# Minibinder edits against SKA complex subunit 1

The target is SKA complex subunit 1 from Glires.

Target sequence: MKSRLTYCQINDIIKEINKAVVSKYKIMHQPKASMSSVKRNLYQRFINEETKDTKGHHFIVEADIKEFTALKVDKRFYVIMHILRHCHRLSEVRGGGLTRYVIT

Starting binder: SEEERLRGLSRIALEAVIELSFHFLENPIEDVLDEIEEIIRELSGYPEVVRALEPYFRRVRRAVREGKEDEIIDILFEMLDEVSNPAKFAQ

Nothing here was measured in the laboratory: all structures and effects on binding are computed predictions.

## I18F+L25W

Both edits enlarge side chains on binder helix 1, where I18 rests against target T6 and I83, and L25 contacts target R76 and I80. The pair is predicted to be severely damaging, and no reliable complex emerges. The aromatic rings may crowd the interface, though neither edit can be blamed alone.

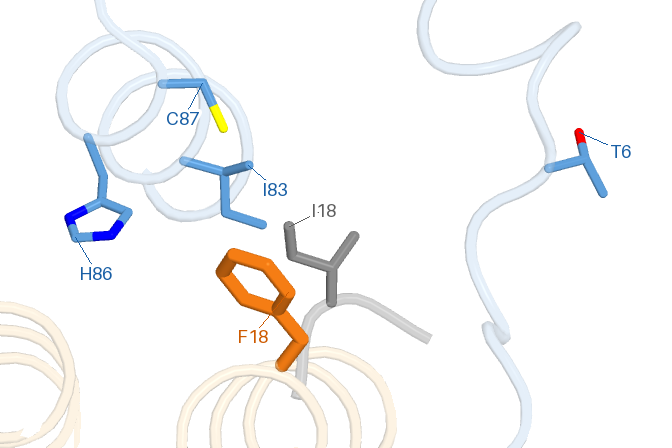
I18F is shown with target T6, I83, H86 and C87, with the old side chain in gray, the new one in orange and target residues in blue. These views use one predicted model apiece and draw its polar contacts as dashes; the text follows the consensus of the predictions, so the two can differ.

## F24A

This edit removes a ring from binder helix 1 that only grazes target R76. It is predicted to be tolerated, with no real gain, so the starting design remains the baseline. A24 makes no lasting target contact. Contacts from binder E15, I18 and I73 to target S3, T6 and V79, respectively, also disappear without evident cost.

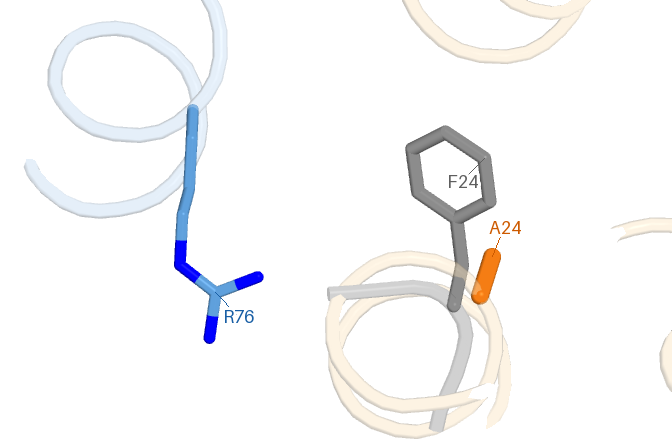
F24A is shown beside target R76.

## L25E

Glutamate replaces binder L25, which lies against target R76 and I80 and hydrogen-bonds to R76 through its backbone. The calculation strongly disfavors the design and finds no dependable binding mode. Despite the nearby arginine, the site probably needs a nonpolar side chain, since burying a carboxylate against isoleucine is costly.

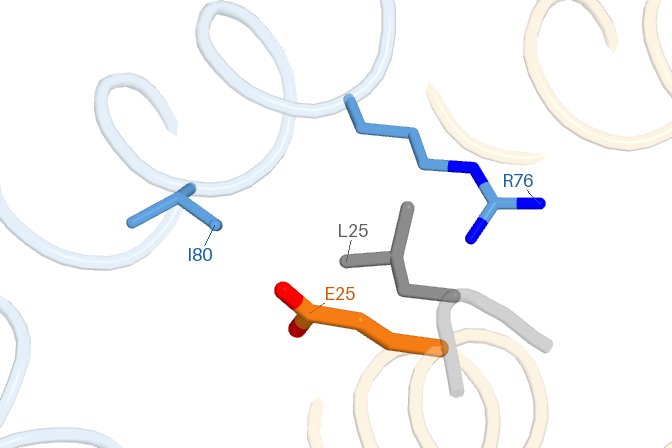
L25E is shown with target R76 and I80.

## E38L

On binder helix 2, leucine replaces a glutamate that forms a salt bridge with target K2. The edit is predicted to be neutral and is not kept. L38 has no persistent target contact, which suggests that this salt bridge contributes little, perhaps because binder E19 also pairs with target K2.

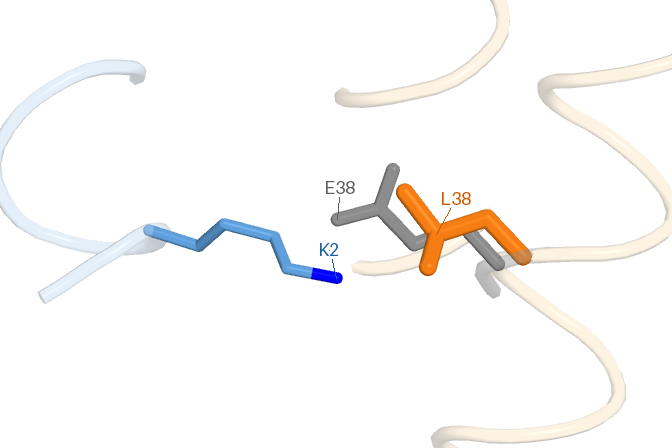
E38L is shown near target K2.

## F77K

Binder F77, on helix 4, lies against target Y78, V79 and H82. Changing it to lysine is favored by the calculation, and this design becomes the baseline. K77 keeps contact with target H82 and adds a backbone hydrogen bond to it, while binder E15 loses its bond to target S3. A flexible chain with a polar tip may suit this site better than a rigid ring.

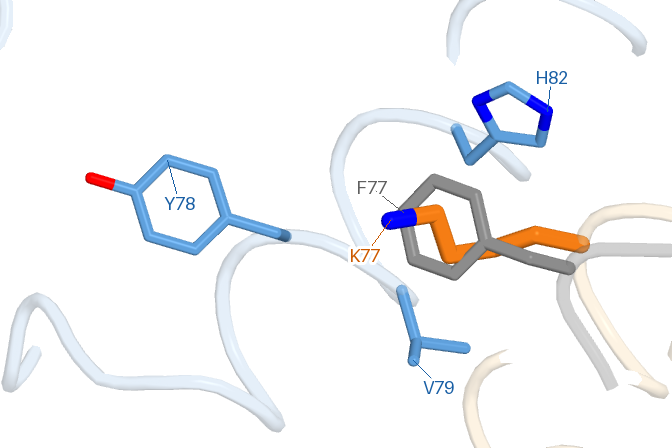
F77K is shown with target Y78, V79 and H82.

## E26D

This edit shortens the acidic residue on binder helix 1 that hydrogen-bonds to target Q9. The calculation is essentially indifferent, and the baseline stands. D26 makes the same bond, so either length appears adequate.

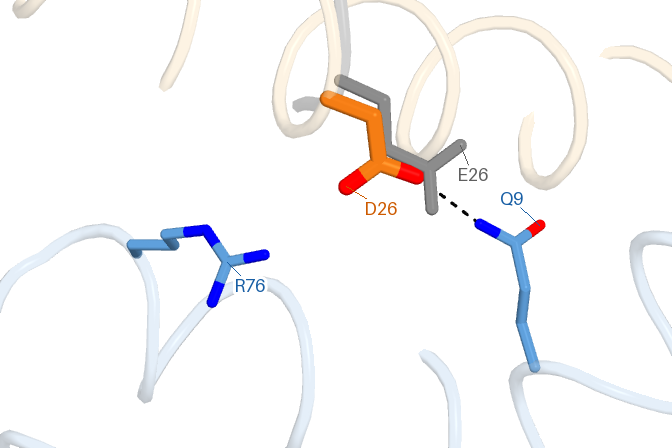
E26D is shown with target Q9 and R76.

## F22V

Valine replaces binder F22, whose ring extends from helix 1 to target T6, Q9, I10, I13 and I83. The predicted damage is large. V22 reaches only target T6, and probably leaves unfilled a largely hydrophobic hollow between the target's helices.

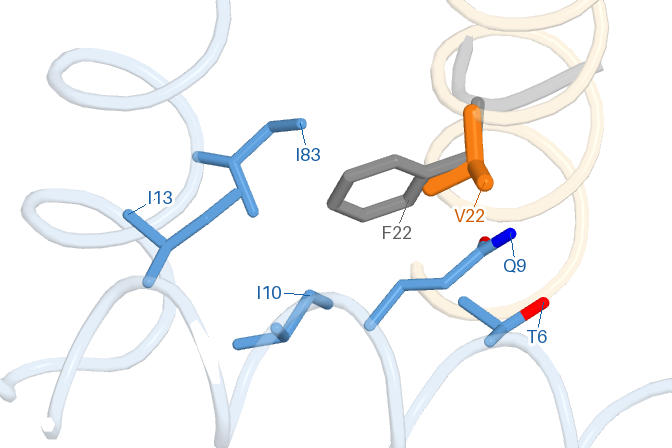
F22V is shown among target T6, Q9, I10, I13 and I83.

## I18V+V83A

Both edits trim binder side chains: I18 touches target T6 and I83, whereas the binder's own V83, on helix 4, has no regular target partner. The combination is predicted to be advantageous and joins F77K in the baseline. V18 retains the isoleucine's partners, and binder S21 now meets target I83. The smaller residue may let helix 1 settle closer, but the effects of the two edits cannot be separated.

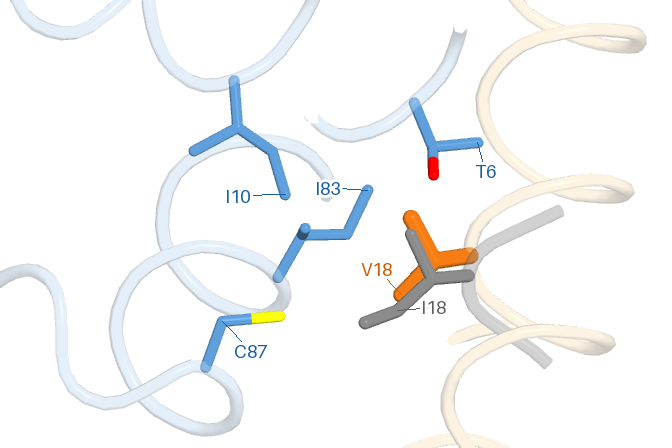
I18V is shown with target T6, I10, I83 and C87.

## L25A+E42L

Alanine shortens binder L25, the partner of target R76 and I80, while leucine replaces E42 on binder helix 2, which only brushes target M1 and K2. This design is heavily disfavored by the calculation and yields no trustworthy complex. Loss of the L25 packing is the likelier cause, given the result for L25E, although E42L is not tested alone.

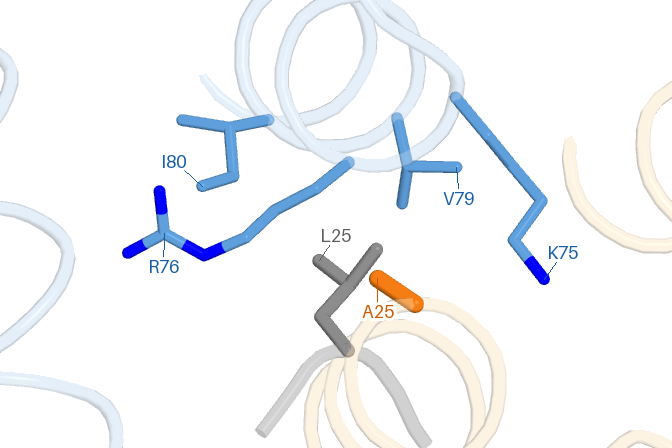
L25A is shown with target K75, R76, V79 and I80.

## V18E

This edit places a charge where binder V18 meets target T6 and I83. It is predicted to be highly damaging, and the binder can no longer be placed with confidence. A carboxylate here would probably shed water without finding a compensating partner.

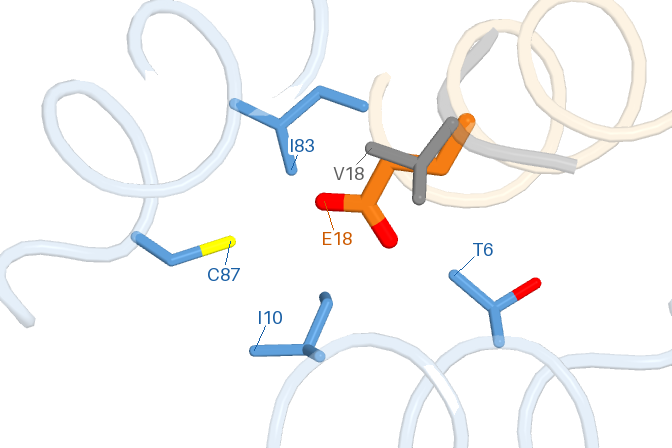
V18E is shown with target T6, I10, I83 and C87.

## I73Y

On binder helix 4, tyrosine replaces an isoleucine that contacts target K75 and V79. The calculation favors the edit, and it enters the baseline. Y73 keeps those partners and also reaches target R76. Its broad ring plausibly covers the hydrocarbon stems of the basic residues, outweighing the loss of binder E69's salt bridge to target R76 and binder S21's contact with target I83.

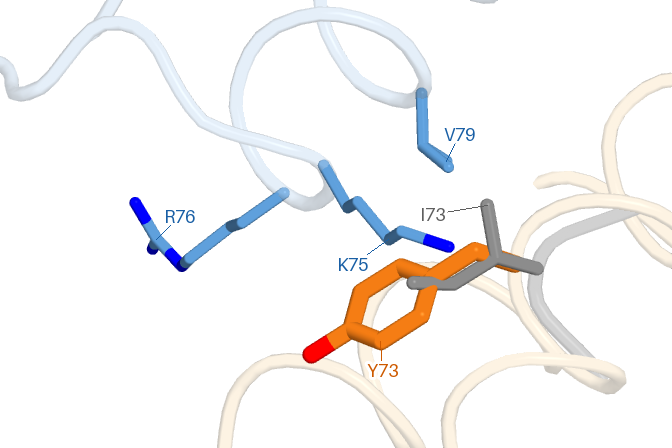
I73Y is shown with target K75, R76 and V79.

## Y73R

Arginine takes the place of binder Y73, which lies across target K75, R76 and V79. The design is strongly disfavored by the calculation. With no reliable complex to inspect, repulsion from target K75 and R76, together with lost nonpolar packing, is only a likely explanation.

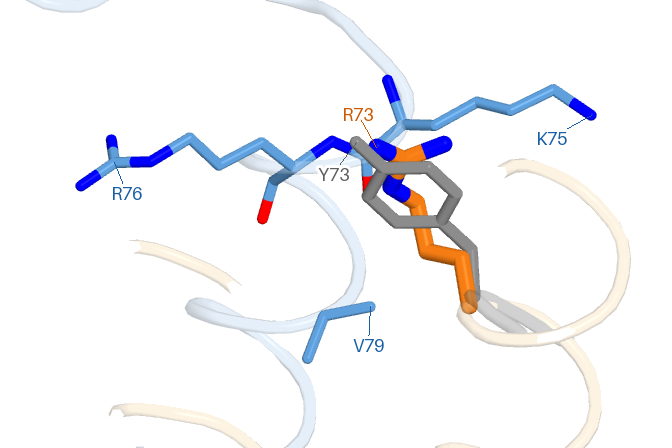
Y73R is laid onto the earlier design's pose, with target K75, R76 and V79.

## S84K

Binder S84, on helix 4, sits against target H86 and hydrogen-bonds to it. Lysine here is predicted to be damaging. K84 still touches target H86 and bonds to its backbone and to target H88, but a baseline salt bridge between binder D81 and target R85 is lost. The longer chain may disturb its neighbors more than its new bonds repay.

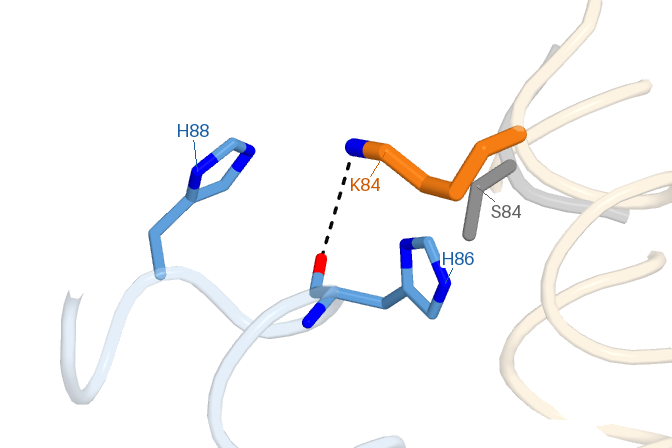
S84K is shown with target H86 and H88.

## L25Q

Glutamine puts an uncharged polar group where binder L25 contacts target R76 and I80. The calculation disfavors it by a wide margin. Q25 touches and hydrogen-bonds to target R76 but leaves I80, and a new salt bridge from binder D74 to target K75 does not compensate. Read alongside L25E, this points to hydrophobic contact with target I80 as the leucine's main contribution.

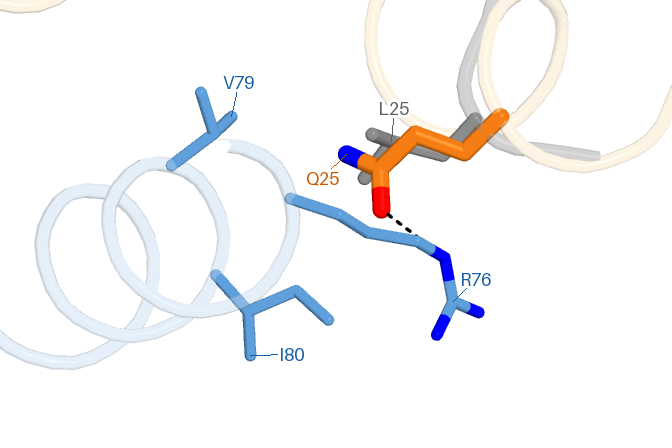
L25Q is shown with target R76, V79 and I80.

## L14Q+K77Y

In the baseline, L14 on binder helix 1 leans on target H86, and binder K77 contacts target V79 and H82. Replacing them with glutamine and tyrosine is predicted to be damaging.

Q14 scarcely reaches target H86, while Y77 contacts target Y78 and H82, with a backbone hydrogen bond to the latter. Binder E19 and E35 lose their salt bridges to target K2, although binder D74 gains one to target K75 and binder L80 meets target H86. Either weaker packing at position 14 or the return of a ring at 77 could be responsible.

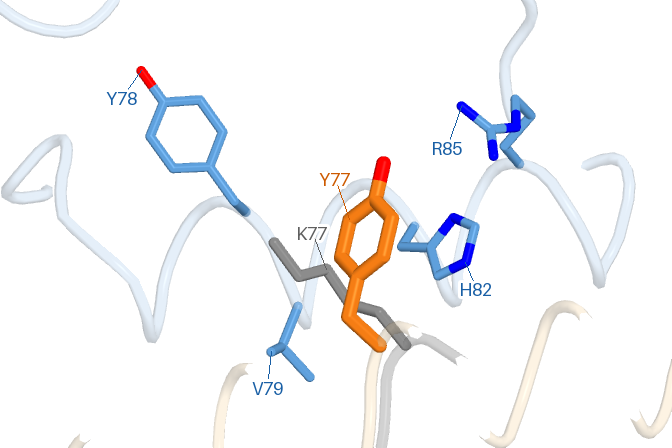
K77Y is shown with target Y78, V79, H82 and R85.

## S84E

Glutamate replaces binder S84, the small hydrogen-bonding partner of target H86. This edit is disfavored by the calculation. E84 preserves both the bond and the packing, and binder L80 gains contact with target H86, so the contacts do not explain the result. Since lysine also fares poorly, length or charge of either sign may be unwelcome.

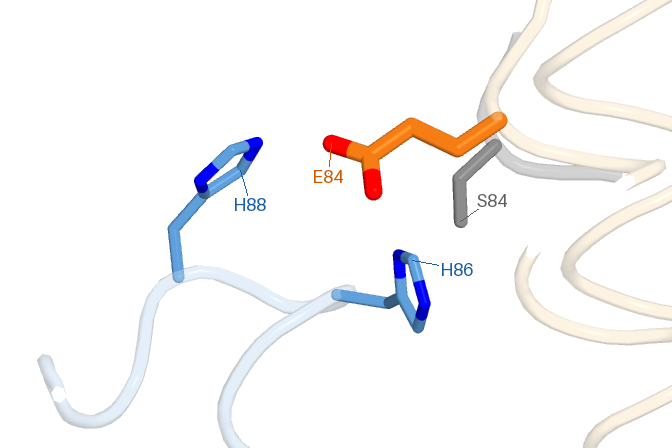
S84E is shown with target H86 and H88.

## E26M

Methionine removes the carboxylate through which binder E26 hydrogen-bonds to target Q9. The predicted effect is damaging. M26 only skims target Q9 and R76. Because aspartate keeps the bond and is tolerated, the polar interaction seems to be what counts.

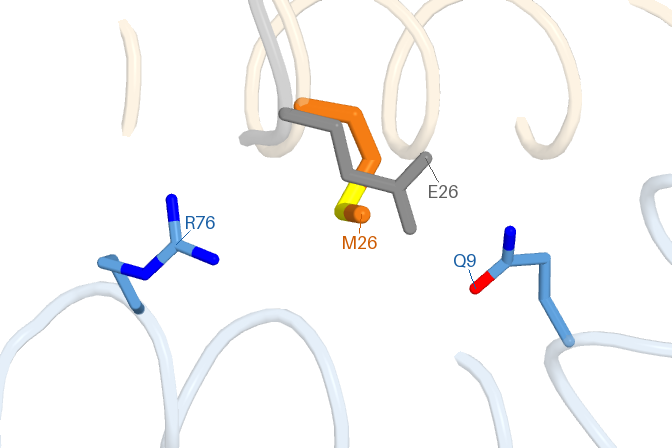
E26M is shown with target Q9 and R76.

## K77R

This edit preserves the positive charge of binder K77, next to target V79 and H82. It is predicted to be tolerated but brings no advantage, so lysine stays. R77 adds contact with target Y78, while binder E19 loses its salt bridge to target K2. Either long, basic side chain appears to serve.

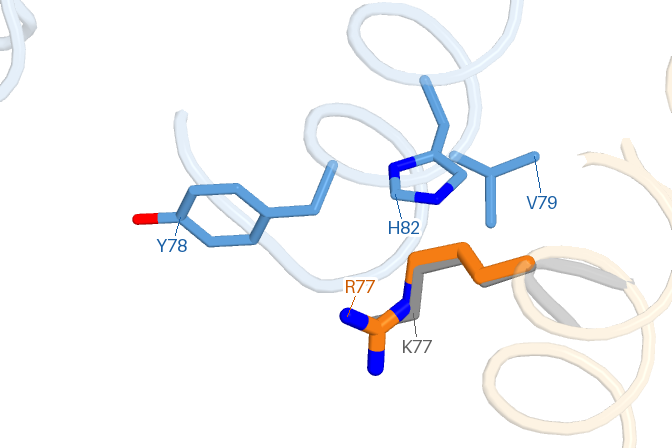
K77R is shown with target Y78, V79 and H82.

## Y73I+S84G

Binder Y73, which spans target K75, R76 and V79, reverts to isoleucine, and binder S84 loses the side chain that engages target H86. The calculation disfavors the pair. I73 no longer reaches target R76, and G84 hardly meets target H86, although binder S21 and E69 regain their interactions with target I83 and R76. The earlier gain from I73Y suggests that the reversion explains at least part of the decline, leaving the glycine's share uncertain.

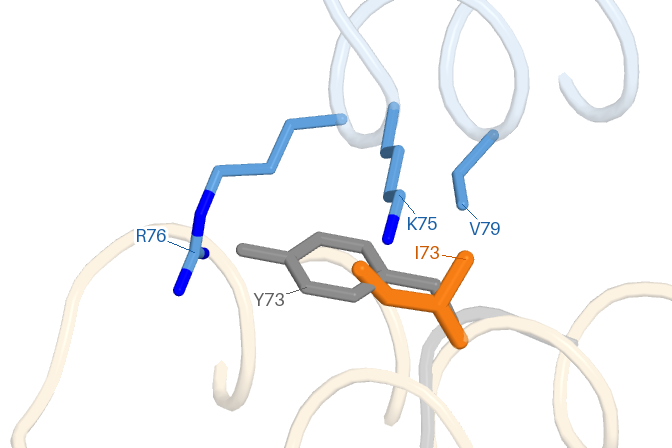
Y73I is shown with target K75, R76 and V79.

## I18V+I73Y+F77K+V83A

The best design overall carries these four edits. It is strongly favored over the start by the calculation, and its interface is modelled with confidence.

Final binder: SEEERLRGLSRIALEAVVELSFHFLENPIEDVLDEIEEIIRELSGYPEVVRALEPYFRRVRRAVREGKEDEIYDILKEMLDEASNPAKFAQ

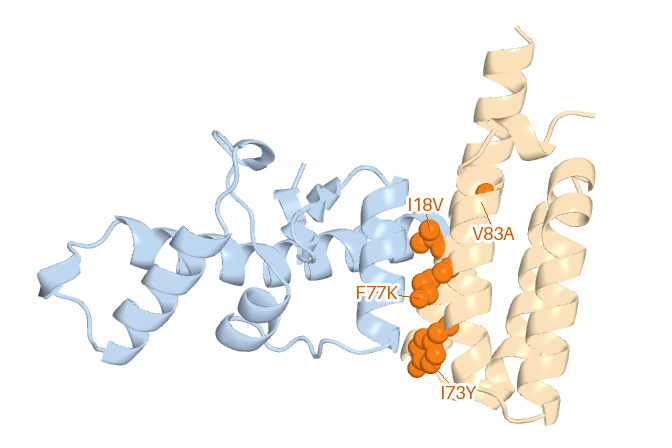
The final complex is shown with the target in pale blue, the binder in pale orange and the side chains that differ from the start as orange spheres.

## What the predictions favor against this target

The predictions favor a hydrophobic core on binder helix 1: a large aromatic at 22 reaching target I10, I13 and I83, leucine at 25 against target R76 and I80, and a compact nonpolar residue at 18. Beside this core, position 26 does best with an acidic hydrogen-bond partner for target Q9. Binder L14 is worth retaining against target H86, though its only edit is part of a pair.

On binder helix 4, the calculation prefers tyrosine at 73 across target K75, R76 and V79, lysine or arginine at 77 beside target H82, and a small serine at 84 against target H86. Binder L80 and D81 also contact this region, but neither is tested. Elsewhere, binder positions 24 and 38 appear to have room for change.

The edits to avoid in the binder are a charge at 18, a small side chain at 22, a polar group at 25, methionine at 26, arginine at 73 and a long charged residue at 84. In these predictions, added hydrogen bonds and salt bridges do not make up for lost hydrophobic packing in the core.